Substitutions in a minibinder against a Hyphomicrobiales thioesterase

The binder covered a surface of a Hyphomicrobiales thioesterase made up of an exposed β-strand edge, a neighbouring helical face and the loops around them. Structures and outcomes were all computed rather than measured, with each substitution judged from a prediction of the complex.

Target sequence: MSDDVHSSAPFTSKAVDIENSWIDYNGHLNMAYYLVMFEKAFDDFHYALGITEEYVKARKMTTYTGQTKIDYLREVHKGADLTAICQILNYDEKRLHTWQELRFKDGTVAATCETVTLHIDATGPKVTPFPPDILHNIETISESHLKLPRPEKAGQSIGIRSRADKPS

Starting binder, 65 residues: MSEIDKEALRQARAVKKELEGRNDQEKKMVMLFAASAQKLFHENGGNLEGMSVVVSRAELPILDD

This is the structural model for those sequences.
């Protein structure tokens, strides 16, 4: 895969610009648009793994979000410069558990987004294992990401579970 | 429908448009999340700091083999 899979840990997205239409009448980013920012930043991470629009088109495989949790820590105002980091917390042959933080330029965290992502055969649709090249990229990135401090609240509400551990 | 519910729906539709290139299941997750977040925001007196919003796929039947 790309040499980029050995980039710094955690993964850092490109900046995501805030649109004026996302700002409420109090001058704050509407809370639903935090999700939009996280999703746009997560696209950069997908591309680093090799899951691009071309991947979806050529292989008929994609990802679905299985679980999402956002914790809101600070208001975001018009004109803020934000980036997101993404840290792999866990994975298996068909799922990816990630932690994102939306950060101001000074490193302060505005919000966190914990996600469980499922790999999907779009022709079903149904859950299907990552192809070997994609799984290799996840494994490679995980070598550094799994050494990072685990966020204290990670895994409390969502995560990758075995079938024996699944709630009903 | 209350004015709060109308606003939540309007915001959910607007958020969906930002992600229109995504698959239908992802758009459904985003809509559910946006509506839940907006409702909790109003219930919390318009204060988002310290809020937590969780959505799980249990509401979406796409994992059936």

The binder's strand paired with the target's backbone from Gly66 to Tyr72. Its two helices and the loop between them lay against target residues including Trp22, Met31, Leu35, Val36, Glu39 and Tyr64. Each candidate was made from, and compared with, the current lead, initially the starting design.

1. The predicted verdict on S56D was essentially unchanged binding. Ser56, in the binder's strand, hydrogen-bonded to target Gln67. Aspartate kept that bond and added some packing on the same residue, with no evident benefit. The substitution was not retained.

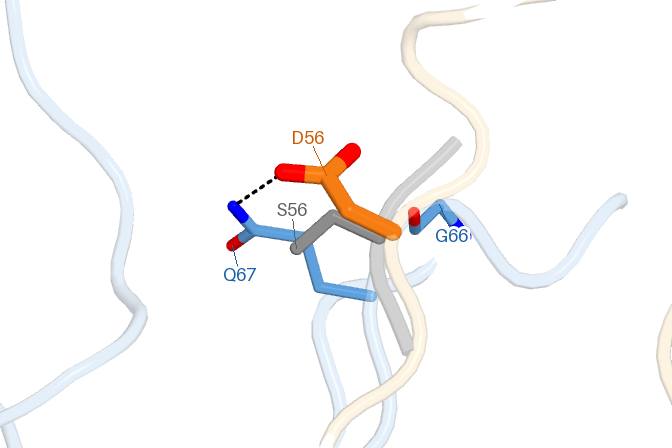
S56D beside target Gly66 and Gln67, with the old side chain in gray, the new one in orange and target residues in blue. Here and below, any dashes link polar atoms that lie close in one sampled model; a bond that most other predictions lack is treated as absent in the text.

2. With E26A, the candidate was predicted to bind more weakly than the current lead. Glu26, in the second helix, sat near the like charge of target Glu39. Alanine removed that repulsion but made no steady contact, and binder Met29 and Arg57 lost their packing on target Gln67 and Gly66, respectively. Relieving the charge by truncation was apparently not enough, and Glu26 stayed.

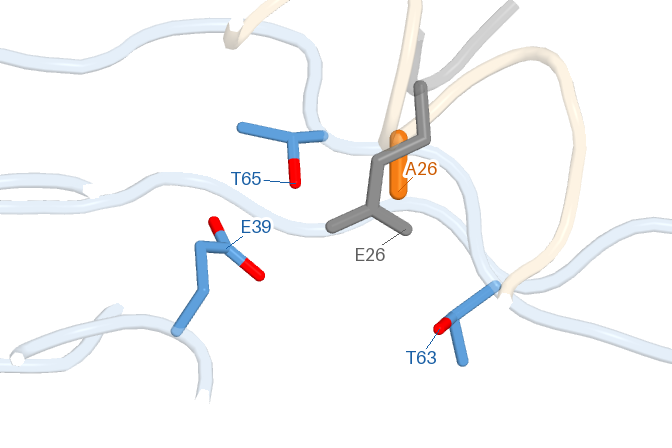
E26A with target Glu39, Thr63 and Thr65.

3. Carrying E18V, the binder formed a modelled interaction that roughly matched that of the current lead. Glu18, in the first helix, hydrogen-bonded to target Trp22 and packed against Trp22, Tyr33 and Val36. Valine reached only the last two. Elsewhere, binder Gln11 gained packing on target Met31, while binder Arg22 lost its salt bridge to target Asp43. The bond to Trp22 seemed dispensable, but the lead was unchanged.

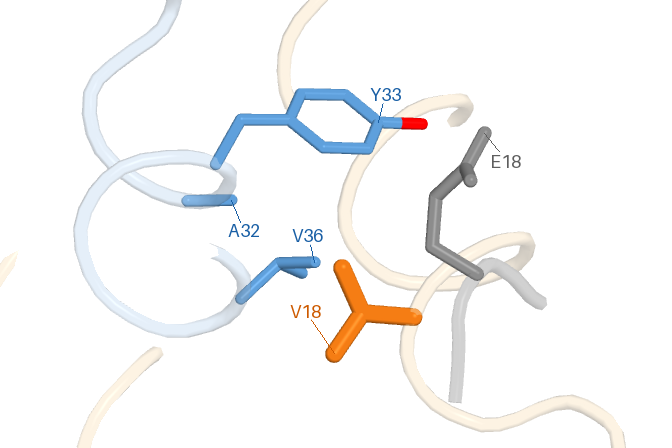
E18V with target Ala32, Tyr33 and Val36, the old binder laid onto the new pose.

4. E26R gave what was likely a poorer binder than the current lead, according to the prediction. Arginine replaced the repulsion with salt bridges to target Glu39 and Asp43 and a hydrogen bond to the Glu39 backbone. However, binder Arg22 already used those partners, and it now lost its salt bridge to Glu39 and lay near the like charge of target Lys40. The two arginines may have competed for one acidic patch. The candidate was dropped.

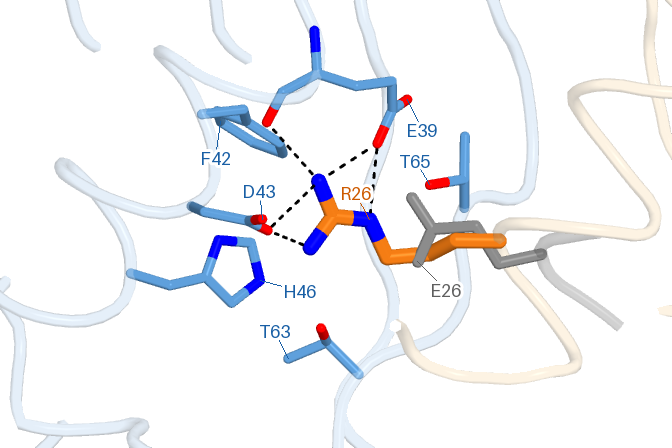
E26R with target residues including Glu39, Asp43, Thr63 and Thr65.

5. E18D with Q25F produced no appreciable predicted change from the current lead. The shorter Asp18 hydrogen-bonded to target Trp22 and Tyr33 but no longer packed on Trp22 or Val36. Phe25, in the second helix, rested on target Tyr64 as glutamine had. Binder Val15 also lost packing on target Ala32 and Val36. The separate effects were unresolved, and neither substitution was kept.

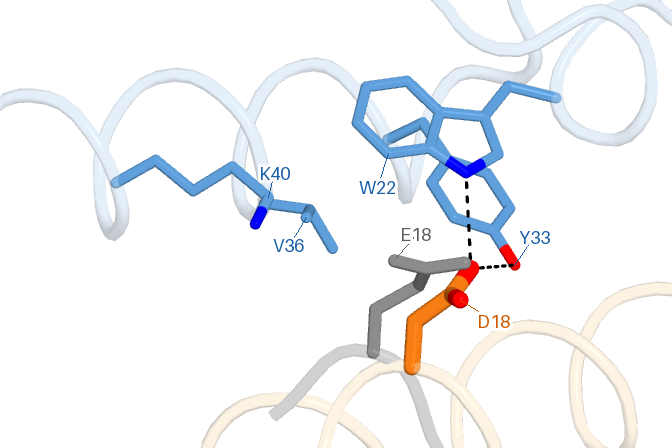
E18D with target Trp22, Tyr33, Val36 and Lys40.

6. For R57Q, the computed verdict was improved binding. At the end of the binder's strand, glutamine preserved the backbone hydrogen bond to target Gly66 while giving up arginine's packing there. New hydrogen bonds appeared nearby, from binder Asn23 to target Thr62, binder Gln25 to the target Thr65 backbone, and binder Glu26 to target Thr63. The smaller, neutral side chain may have let the loop and second helix settle against this threonine-rich stretch. This candidate became the current lead.

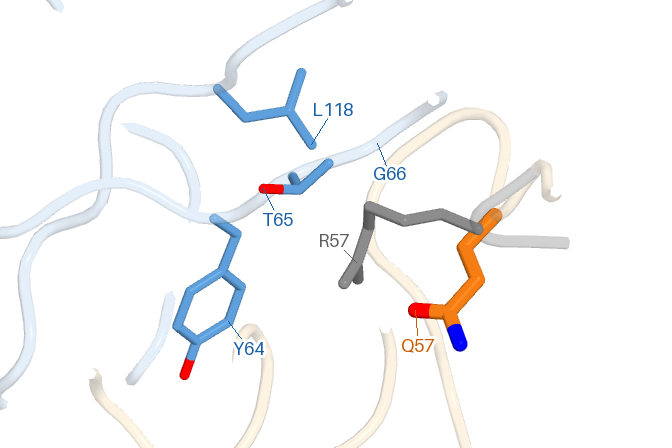
R57Q with target Tyr64, Thr65, Gly66 and Leu118.

7. The V53Q candidate was predicted to bind far more weakly than the current lead. Val53, in mid-strand, paired with the backbone of target Ile70 and packed on Tyr72. Glutamine kept the pairing but exchanged the packing for a hydrogen bond to Tyr72, and the binder's bonds to target Thr62 and Thr63 disappeared. A β-branched, nonpolar residue probably suited both the strand and its hydrophobic surroundings better. Val53 was retained.

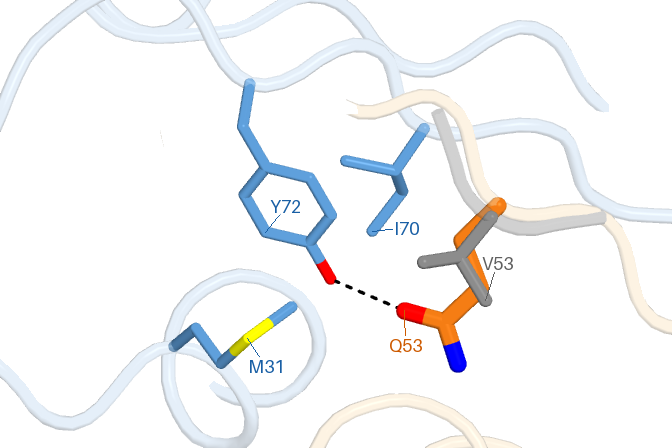
V53Q with target Met31, Ile70 and Tyr72.

8. Carrying R22T, the binder formed a weaker predicted interaction than the current lead. From the loop between the helices, Arg22 made salt bridges to target Glu39 and Asp43 and a hydrogen bond to the Glu39 backbone. Threonine, short and uncharged, made no steady contact. The three hydrogen bonds gained with R57Q also went, although binder Glu26 found target Thr65. Arginine appeared to anchor the loop, and it stayed.

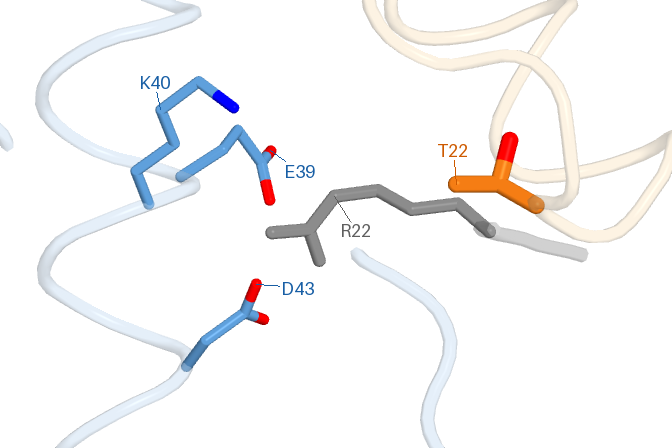
R22T with target Glu39, Lys40 and Asp43.

9. F41Y left the binder likely on par with the current lead in the model. Both rings packed on target Met31 from the second helix, and the added hydroxyl found no bonding partner on the target. Binder Leu48 and Glu49 gained packing on target Met31 and Glu75, respectively, without a clear advantage. Phe41 remained.

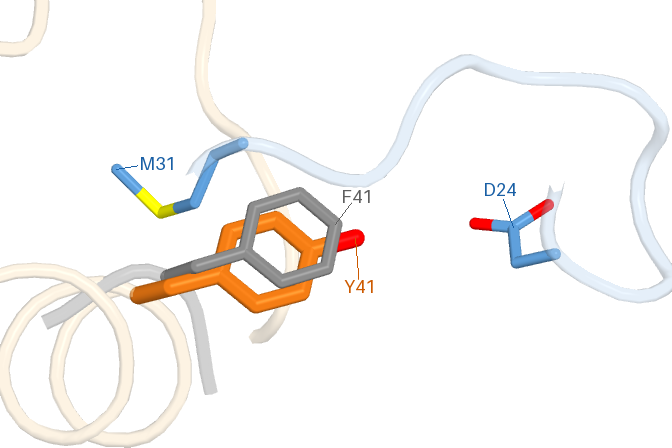
F41Y with target Asp24 and Met31.

10. N23S with V53P was a large predicted regression from the current lead. Binder Asn23 had hydrogen-bonded to target Thr62 and the Thr63 backbone and packed on Tyr64, while binder Val53 had paired with target Ile70. The candidate could not be placed reliably on the target, so its contacts were unknown. Proline lacks the amide hydrogen used in strand pairing, and serine has less reach than asparagine, so either could have contributed. Both were discarded.

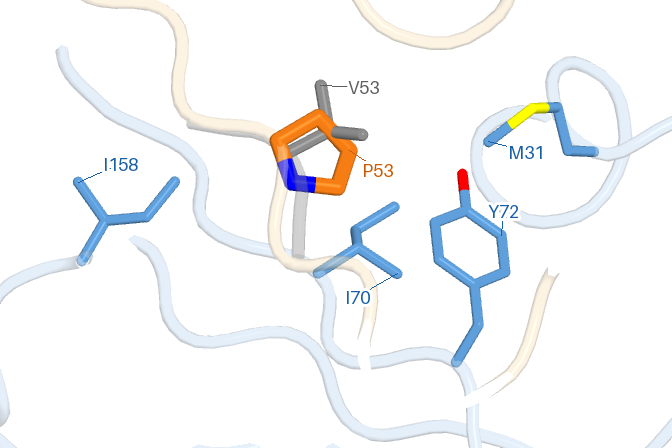
V53P with target Met31, Ile70, Tyr72 and Ile158.

11. The predicted verdict on Q38N with F41V was greatly reduced binding. In the second helix, Gln38 had hydrogen-bonded to target Asn30, whereas asparagine only grazed Met31. Val41 still packed on target Met31, but with a much smaller side chain, and binder Glu26 lost its bond to target Thr63. Both new residues also favor helices less than those they replaced. The loss could not be assigned to either alone, and neither was kept.

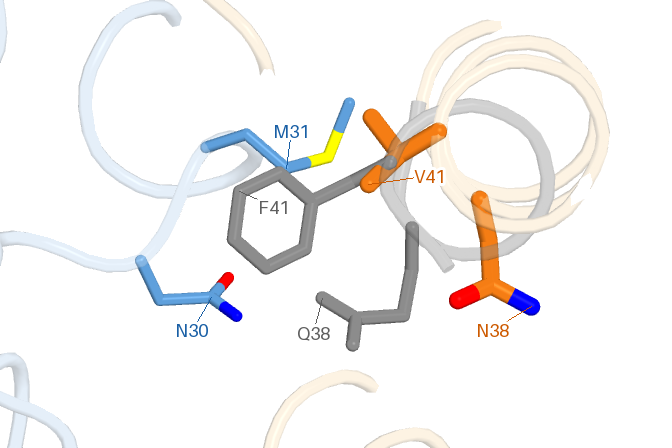
Q38N and F41V with target Asn30 and Met31.

12. With S56H, the candidate was expected to bind more weakly than the current lead. Like aspartate earlier, histidine both hydrogen-bonded to and packed on target Gln67. Here, however, the binder's bonds to target Thr62 and Thr63 were lost, as was the packing of binder Val53 on target Tyr72. The bulkier ring may have shifted the binder in a way that the smaller residues did not. Ser56 stayed.

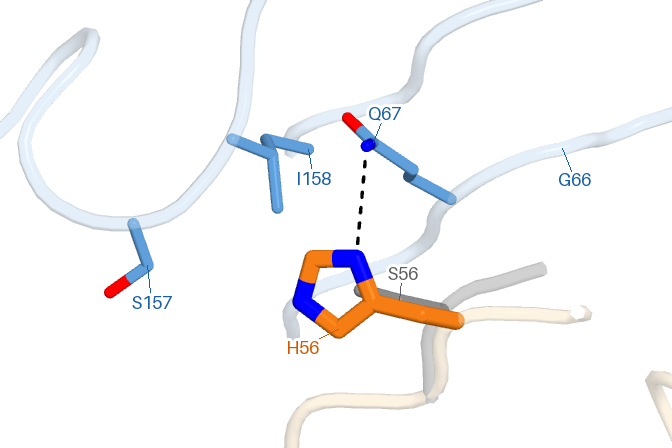
S56H with target Gly66, Gln67, Ser157 and Ile158.

13. Carrying E26Q, the binder formed a stronger modelled interaction than the current lead. Glutamine kept glutamate's hydrogen bond to target Thr63 and added one to that residue's backbone, while binder Leu48 gained packing on target Met31. The amide plausibly succeeded because it offered a hydrogen-bond donor and the reach that alanine lacked, with no charge to repel target Glu39 or compete with binder Arg22. This candidate became the current lead.

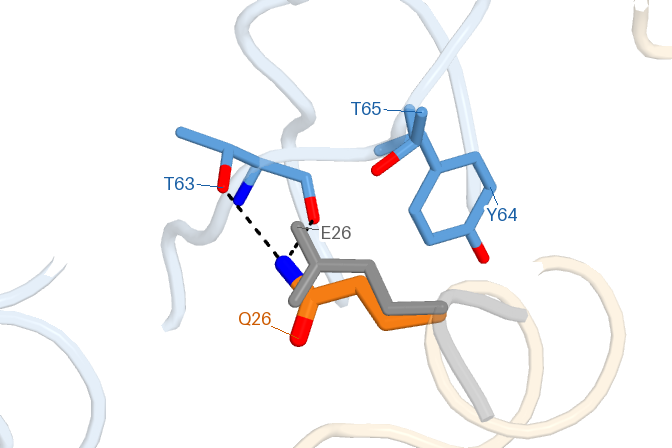
E26Q with target Thr63, Tyr64 and Thr65.

14. F41Y, tested in this new background, was predicted to be about on par with the current lead. Tyrosine again packed on target Met31 just as phenylalanine did, suggesting that the ring mattered more than the hydroxyl. It was not carried forward.

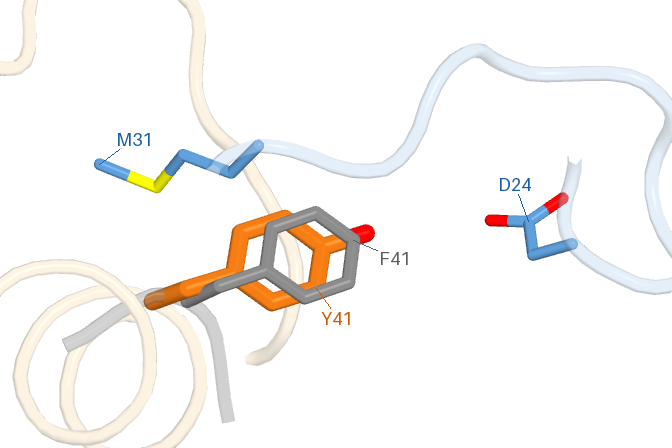
F41Y with target Asp24 and Met31.

15. Q38Y with S52T was a predicted improvement on the current lead. Gln38 had by now only a faint contact with target Asn30, and tyrosine merely brushed Met31. In the binder's strand, Thr52 kept serine's hydrogen bond to target Asp71 and added packing on Lys69 and Asp71. Threonine's extra methyl group and preference for strands offered one explanation, but neither substitution was tested alone. Both entered the current lead.

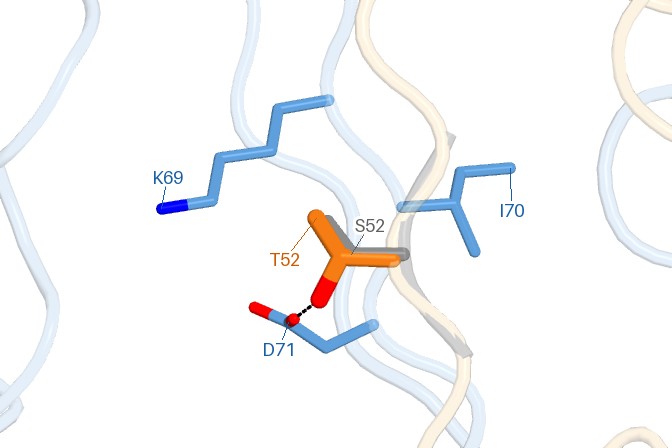
S52T with target Lys69, Ile70 and Asp71.

16. The computed verdict on I62F was essentially unchanged binding. Neither isoleucine nor phenylalanine made steady contact with the target from the binder's C-terminal tail, so the larger ring apparently had nothing to engage. It was not retained.

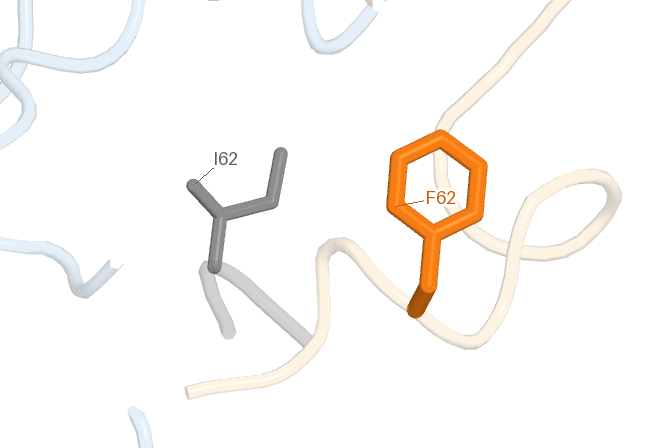
I62F, with the old binder laid onto the new pose and no target residue close enough to be drawn.

The best design carried E26Q, Q38Y, S52T and R57Q. It had a confidently modelled interface and was predicted to bind far better than the starting design.

Final binder: MSEIDKEALRQARAVKKELEGRNDQQKKMVMLFAASAYKLFHENGGNLEGMTVVVSQAELPILDD

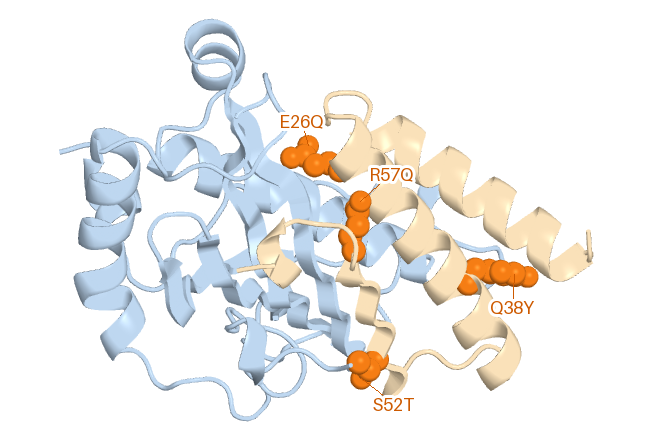
The final complex, with the target in pale blue, the binder in pale orange and the side chains that differ from the start as orange spheres.

Overall, the predictions favored a binder strand, Gly50 to Gln57, that paired without interruption along target Gly66 to Tyr72. Along it, they favored nonpolar valine at 53, a small polar residue at 56 and glutamine over arginine at 57. Threonine at 52 and tyrosine at 38 were supported only as a pair. Binder Val15, Val30, Phe33, Leu48 and an aromatic ring at 41 covered the target's hydrophobic surface, although of these only position 41 was varied.

The acidic patch of target Glu39 and Asp43 was best served by a single arginine at binder position 22. Target Thr62 to Thr65 suited neutral amides, supplied by binder Asn23, Gln25 and Gln26, while binder positions 18 and 62 tolerated the changes tried. The predictions argued against alanine or a charged residue at 26, threonine at 22, glutamine at 53 and histidine at 56. They also disfavored proline at 53 combined with serine at 23, and shortening positions 38 and 41 together.